# Nanobody mutations against a bacterial heavy-metal-associated domain-containing protein

The target is a heavy-metal-associated domain-containing protein from bacteria.

Target sequence: MKENNISRYAEKKENALMETVVLKVSGMETEKDPKKVRRAAKQFEGVSKVTVNQETGEVEVGFEPPATLNVIKLAIEEEGFTVSE

Starting nanobody, numbered sequentially along the chain: QVQLQESGGGLVQAGGSLRLSCAAAGRTSGINEVGWFRQAPGKEREFVGTMILKLGLTYYADSVKGRFIISRDNAKNTVYLQMNSLKPEDTAVYYCAADEIIRLTSEEFRYWGQGTQVTVSS

Co-folded model of the target and the binder:
């Protein structure tokens, strides 16, 4: 009974979930701005992929815990860009 | 290239308060996060709380939320952990940790202090 409970607890340990989202980022006016956006997003453990399309403003971010979408968004906004959606 | 030193530990009765300090020296300008961890005897080290310095954003483990408060003094390169309503279960060696990468709850921090003992008697 106790052994089953310990085993079930260990089996309920959740795998990290990789998420991919596309953010709309405006304000990338200079050729250096995509690098600033990538750097801001990549400063978090768990961020594995950042692809910036400066022409459309689309920024694709792949991430897993401990990173969250909220902190990535806030970091990009701290650099002076506007993030929607 | 960064040295961290905790201070402020000691013996306190349950219900009491302590404030820990984490002083940073060396090439500190690139540090983006300071976290606090603790390790009780015979247990694995566990996350207590962290601050993302540039954003001023803090996160806490559920077991300390509402009782512990992280703050900073930029002029002194020091981060504090205010521990209120202490319980015997809070007894542990407390470590501060720092990194250029934001680790949040992860123990992957690059720089670690030596630890300071906090003992909460019932």
């Amino acid at each position: 009974m106790k052994e089953n409970n310990i085993s079930r607890y260990a089996e309920k340990k959740e795998n990290a979930l990789m998420e991919t989202v596309v953010l709309k980022v405006s304000g990338m006016e200079t050729e250096k701005d995509p690098k600033k956006v990538r750097r801001a997003a990549k400063q978090f453990e768990g961020v594995s992929k950042v692809t910036v399309n400066q022409e459309t403003g689309e920024v694709e971010v792949g991430f897993e815990p401990p990173a969250t979408l909220n902190v990535i968004k806030l970091a990009i906004e701290e650099e002076g860009f506007t993030v929607s959606e | 290239q960064v040295q961290l030193q905790e201070s402020g530990g000691g013996l306190v009765q349950a219900g009491g308060s302590l404030r820990l300090s984490c002083a940073a020296a060396g090439r500190t300008s690139g540090i983006n996060e300071v976290g606090w961890f603790r390790q009780a005897p015979g247990k694995e080290r566990e996350f207590v709380g962290t601050m993302i310095l540039k954003l001023g954003l803090t996160y806490y483990a559920d077991s300390v939320k509402g009782r512990f408060i992280i703050s900073r003094d930029n002029a002194k390169n020091t981060v504090y952990l205010q521990m209120n309503s202490l319980k015997p279960e809070d007894t542990a060696v407390y470590y501060c940790a720092a990194d250029e990468i934001i680790r949040l709850t992860s123990e992957e921090f690059r720089y670690w202090g030596q630890g300071t003992q906090v003992t909460v008697s019932s």

All structures and binding outcomes here are computational predictions, and none has been measured.

## CDR3 at the target's loops, CDR2 at its helix

Design 1 applies N32V/L104V/S106R to the starting nanobody, the initial parent sequence. Binder N32 in CDR1 grazes target Q43, while in CDR3, L104 rests on target P66 and S106 hydrogen-bonds to target E45. Do these mutations damage the interface?

Prediction: Yes, binding likely suffers. The model finds no reliable way to dock the variant. Arginine may be too long for the serine's place, despite a charge that complements E45, but the three mutations cannot be judged separately.

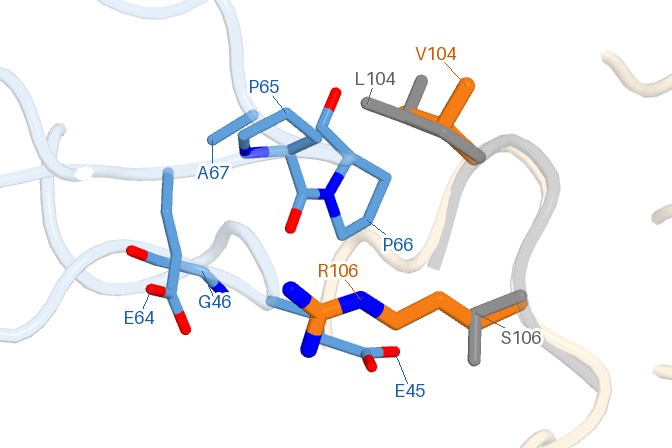
S106R and L104V laid onto the parent's pose near target E45 and P66, with old side chains gray, new ones orange and target residues blue. Throughout, dashed lines are the polar contacts of just the one model drawn; the description keeps to bonds found in a majority of the models.

Design 2 carries L55F. Binder L55 in CDR2 packs against L74 and E78 on a target helix. Is this mutation favourable or unfavourable for binding?

Prediction: Unfavourable. No dependable pose emerges. Both side chains are hydrophobic, so shape is the likely problem: a broad, rigid ring may not settle against the helix as leucine does.

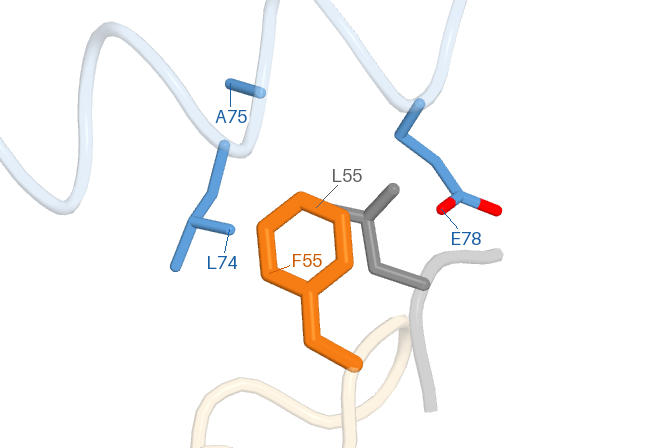
L55F beside target L74, A75 and E78.

Design 3 combines I52L/L104F/S106N. Binder I52 in CDR2 brushes target F44, L104 lies against target P66, and S106 bonds to target E45. Is this variant better, worse or the same as the parent sequence for binding?

Prediction: Worse. Its placement on the target is uncertain. Both CDR3 mutations add bulk and could crowd the target's loops, though I52L may also contribute.

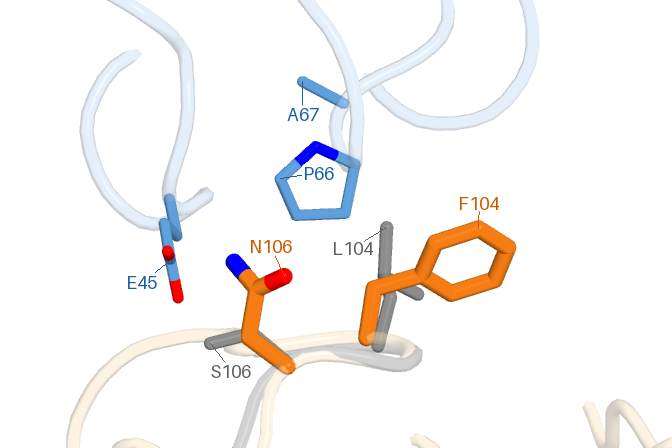
L104F and S106N laid onto the parent's pose, with target E45, P66 and A67.

Design 4 carries R103Q/S106V in CDR3. Binder R103 packs against target E45 and forms a salt bridge with it, and S106 hydrogen-bonds to the same glutamate. Would this pair harm the interface?

Prediction: Yes, binding is expected to weaken, and the complex cannot be modelled with confidence. Glutamine lacks arginine's charge and valine lacks serine's hydroxyl, so E45 plausibly loses much of its support. The starting nanobody remains the parent sequence.

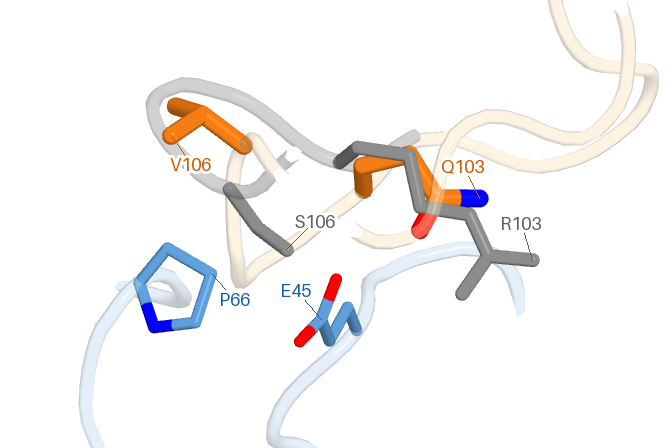
R103Q and S106V laid onto the parent's pose near target E45 and P66.

## Around target E45 and V71

Design 5 introduces Y59E/L104M/E108D. Binder Y59 in CDR2 packs on target V71, L104 sits on target P66, and E108 in CDR3 only skims target E45. Is the combination favourable or unfavourable?

Prediction: Neither; it looks neutral, and the parent sequence is kept. M104 still covers P66, but E59 has no lasting contact, D108 puts a negative charge close to target E45, and binder K54 stops packing on target E78. These contacts do not explain the even result, although they suggest that the tyrosine at 59 is dispensable.

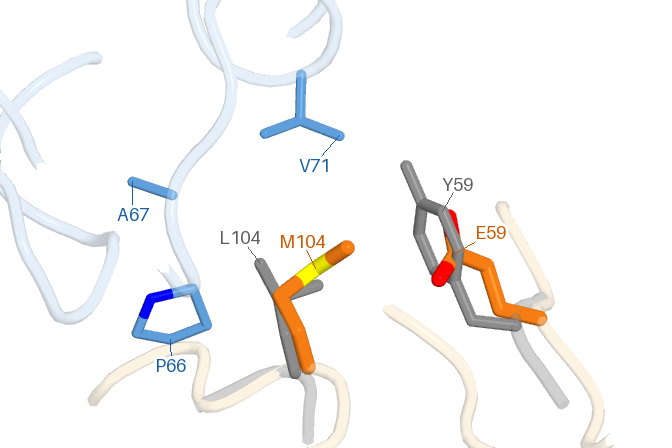
L104M and Y59E with target P66, A67 and V71.

Design 6 carries E108N alone. The binder's glutamate sits at the fringe of target E45, hardly in contact. How does this variant compare with the parent sequence: better, worse or the same?

Prediction: Better, by a large margin. N108 hydrogen-bonds to E45. Replacing a carboxylate with a neutral amide probably both removes repulsion and gives the target's acid a donor. This fits design 5, where aspartate kept the charge and there was no overall gain. Design 6 becomes the parent sequence.

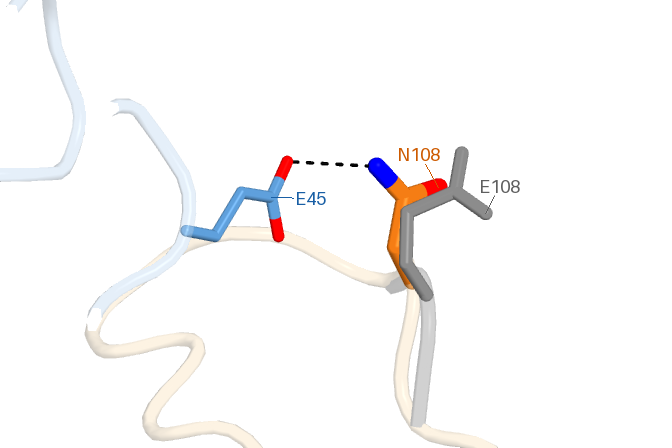
E108N beside target E45.

Design 7 adds N32K/Y59I. In the current parent sequence, binder N32 has no stable contact and Y59 lies against target V71. Do these mutations hurt binding?

Prediction: No, they likely benefit it. K32 just reaches target Q43, I59 touches V71 only lightly, and binder L55 gains packing against target L74, a contact also seen in the starting design. A smaller residue at 59 may let CDR2 settle, or the lysine may suit this acidic surface, but neither mutation is tested alone. Both are carried forward in the new parent sequence.

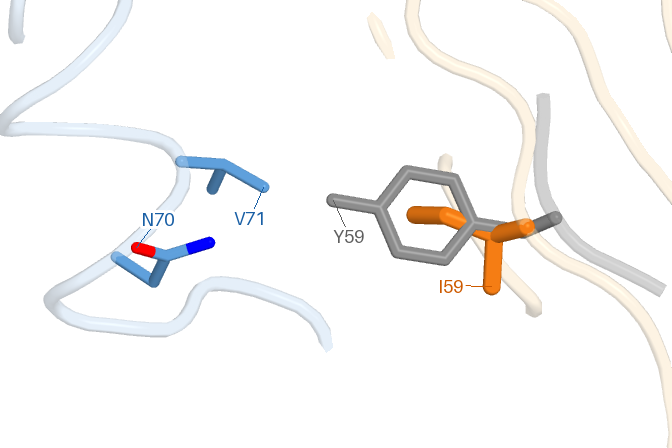
Y59I near target N70 and V71.

## Along CDR3 and its neighbours

Design 8 carries E107L. Binder E107 lies in CDR3 between two partners of target E45, yet makes no consistent contact itself. Is leucine here favourable or unfavourable?

Prediction: Neither; binding looks about the same. L107 also stays clear of the target. Removing an acid apparently achieves little when it is not next to a target charge, in contrast to position 108. The mutation is not kept.

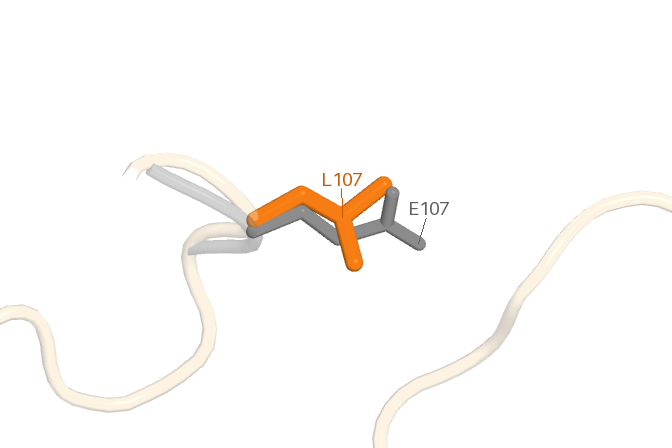
E107L, with no target residue close enough to be drawn.

Design 9 carries R103Y. Binder R103 lies along target E45 and pairs with its charge. Is the variant better, worse or the same as the parent sequence?

Prediction: Much worse. The model no longer arrives at a trustworthy pose. Tyrosine can donate a hydrogen bond, but it has neither the positive charge nor the flexibility of arginine. Because this mutation stands alone, it points to the salt bridge as a likely anchor, consistent with the design containing R103Q.

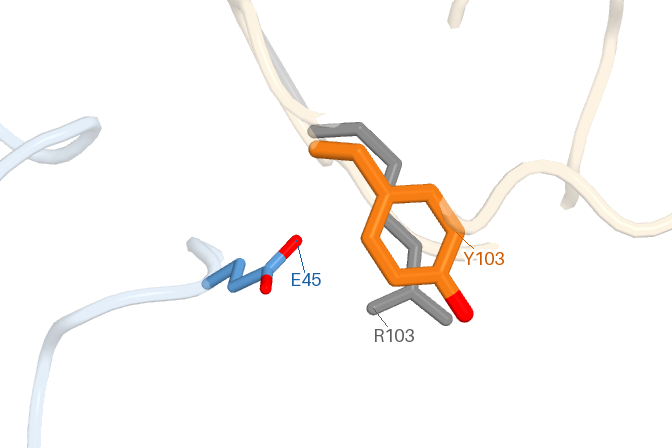
R103Y beside target E45.

Design 10 combines E33D/L104I/T105D. Binder E33 in CDR1 has no steady partner, L104 now packs against both target P66 and V71, and T105 in CDR3 grazes P66. Does this set damage the interface?

Prediction: No, binding likely improves. I104 keeps P66 but gives up V71, D105 still grazes P66, and D33 remains out of contact. Elsewhere, binder K32 now packs on target Q43. The contacts offer no clear cause, though a subtle reshaping of the loops is possible. All three mutations pass into the parent sequence.

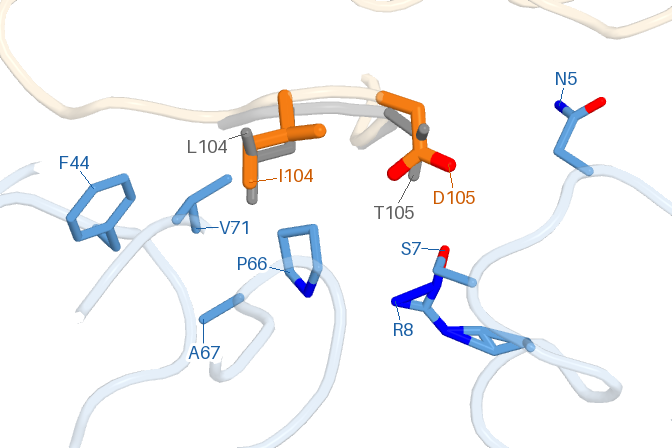
L104I and T105D, with the old binder laid onto the new pose, near target S7, R8, F44, P66 and V71.

## The acidic helix and the P66 loop

Design 11 carries D33E/K54R/I101K. Binder D33 has no regular contact, K54 in CDR2 packs on target E78 and forms a salt bridge with target E79, and I101 in CDR3 packs on target E45. Are these mutations favourable or unfavourable?

Prediction: Strongly unfavourable. R54 keeps the packing and forms salt bridges with both E78 and E79, while E33 stays away from the target. K101 merely brushes target K42, Q43, F44 and E45. The lost isoleucine packing is a plausible culprit, perhaps worsened by a positive charge near K42, but it is not isolated. An extra salt bridge does not ensure a better design.

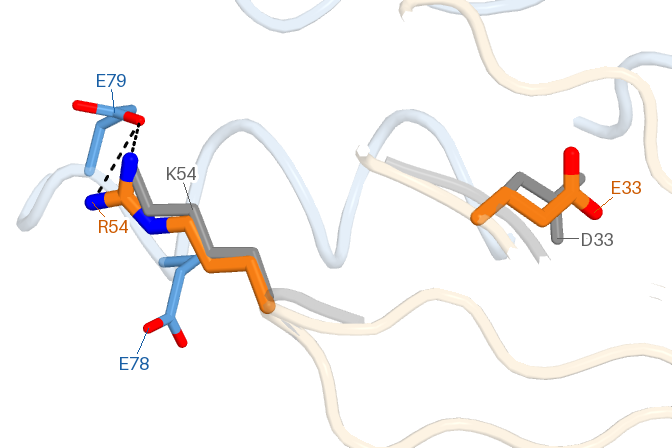
K54R and D33E, with target E78 and E79.

Design 12 carries S106K. Binder S106 hydrogen-bonds to target E45 and, in this parent sequence, also packs on target P66. Is lysine better, worse or the same for binding?

Prediction: Far worse. No convincing bound arrangement is found. Although lysine could in principle pair with E45, the space beside P66 seems to require a small side chain. The earlier designs with arginine, asparagine or valine here fit that reading.

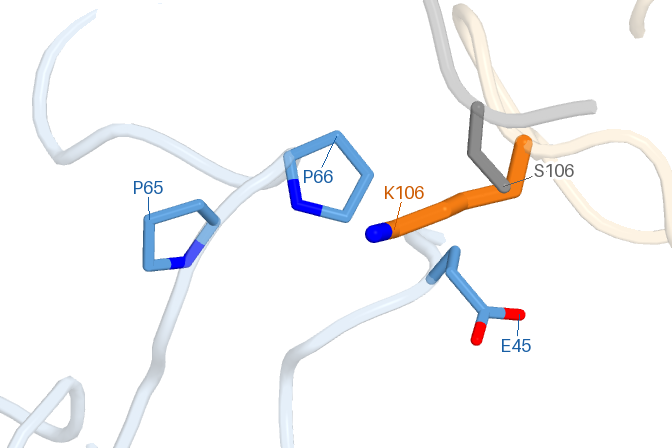
S106K near target E45, P65 and P66.

Design 13 pairs K54H/I104Q. Binder K54 lies against target E78 and makes a salt bridge with target E79, while I104 rests on target P66. Would these mutations damage the interface?

Prediction: Yes, binding likely suffers badly. H54 leaves the glutamates and hydrogen-bonds to target Q43. Q104 still packs on P66 and adds a hydrogen bond to its backbone. Histidine is shorter than lysine and mostly uncharged, and glutamine is costly to bury, so the new bonds probably cannot repay the lost salt bridge and hydrophobic character. Either mutation could dominate.

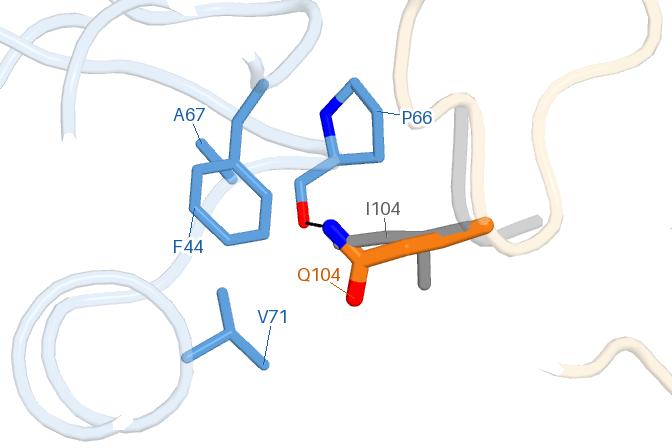
I104Q among target F44, P66, A67 and V71.

Design 14 carries L57R. Binder L57 in CDR2 makes only glancing contact with target V71 and L74. Is arginine here favourable or unfavourable?

Prediction: Very unfavourable. R57 packs on L74 and forms a salt bridge with target E77, but the nanobody adopts a different pose. The attractive local contacts may come at the expense of the fit elsewhere.

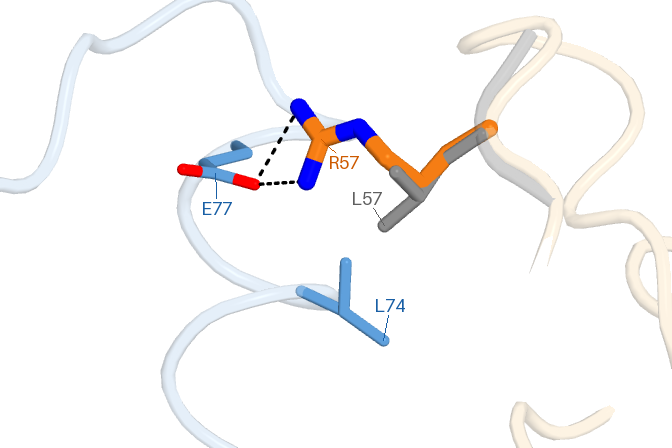
L57R near target L74 and E77, with the old binder laid onto the new pose.

Design 15 combines K54H/D105L/S106R. Binder K54 engages target E78 and E79, D105 lightly touches target P66, and S106 bonds to target E45 while resting on P66. Is this variant better, worse or the same as the parent sequence?

Prediction: Considerably worse. The docking is too uncertain to assign contacts. Losing the charge at 54 and enlarging 106 both echo earlier setbacks, so little can be concluded about D105L.

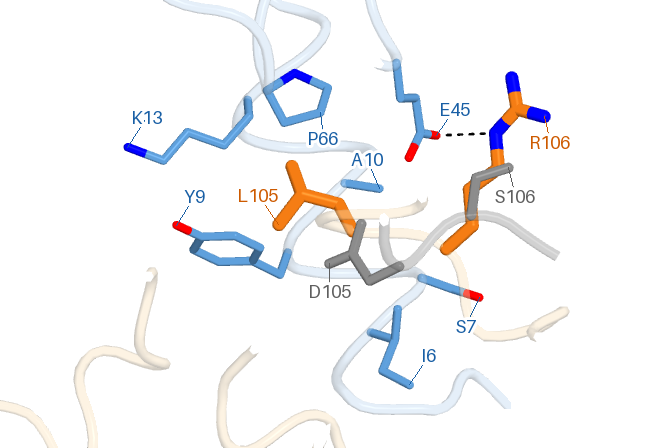
D105L and S106R, with target residues including S7, Y9, K13, E45 and P66.

Design 16 carries D105G/S106H/N108I. Binder D105 skims target P66, S106 packs on it, and both S106 and N108 hydrogen-bond to target E45, which N108 also lies against. Do these mutations harm the interface?

Prediction: Yes, binding is expected to fall sharply, and no credible pose remains. Isoleucine cannot replace asparagine's hydrogen bond, histidine is probably too large at 106, and glycine may loosen CDR3. Their separate effects are unknown.

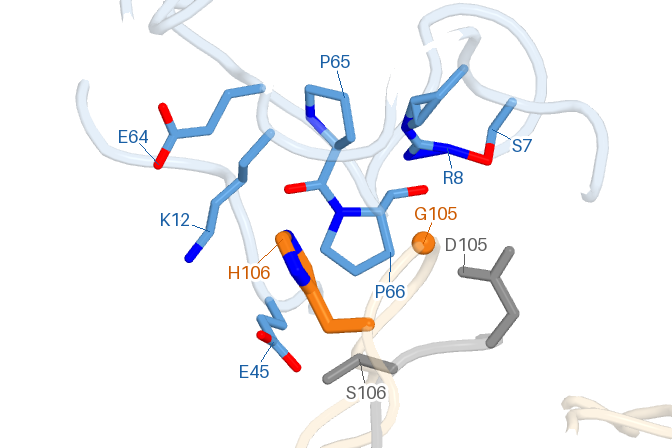
D105G and S106H laid onto the parent's pose near target residues including R8, E45, E64 and P66.

## What this target wants from a binder

The best overall is design 10, which differs from the start by N32K/E33D/Y59I/L104I/T105D/E108N. It has a confidently modelled interface and is predicted to bind far better than the starting nanobody.

Final sequence: QVQLQESGGGLVQAGGSLRLSCAAAGRTSGIKDVGWFRQAPGKEREFVGTMILKLGLTIYADSVKGRFIISRDNAKNTVYLQMNSLKPEDTAVYYCAADEIIRIDSENFRYWGQGTQVTVSS

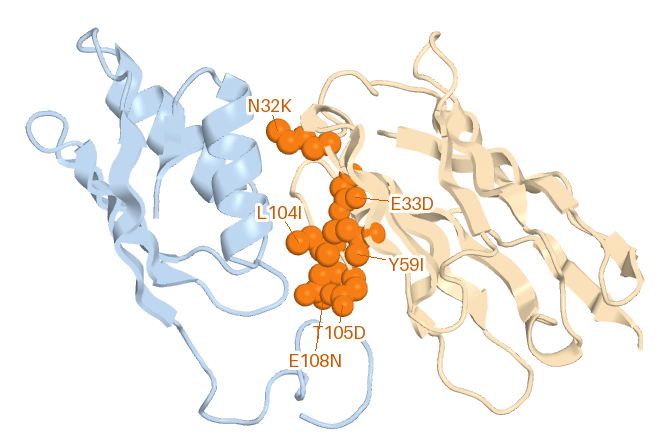
The whole final complex, with the target pale blue, the binder pale orange and side chains that differ from the start as orange spheres.

Above all, the predictions favour a CDR3 built around target E45. Binder R103 supplies positive charge, S106 a small hydroxyl-bearing side chain, N108 a neutral hydrogen-bond donor and I101 hydrophobic packing. Binder I102, never mutated here, packs on target Q43 and F44 and makes backbone-to-backbone hydrogen bonds with Q43 and E45.

Against target P66, they favour a medium-sized hydrophobic residue at binder position 104, with isoleucine, leucine and methionine all keeping the contact. At the target helix, they favour leucine at binder 55 against L74 and E78, and a positive charge at 54 to meet E79. Binder K32 adds packing on target Q43, while positions 59 and 107 appear more forgiving.

The predictions argue against an acid at binder 108, anything larger than serine at 106, and an aromatic ring at 55 or 103. They also discourage gaining a salt bridge at the cost of established packing or the overall pose, as in the designs with I101K and L57R.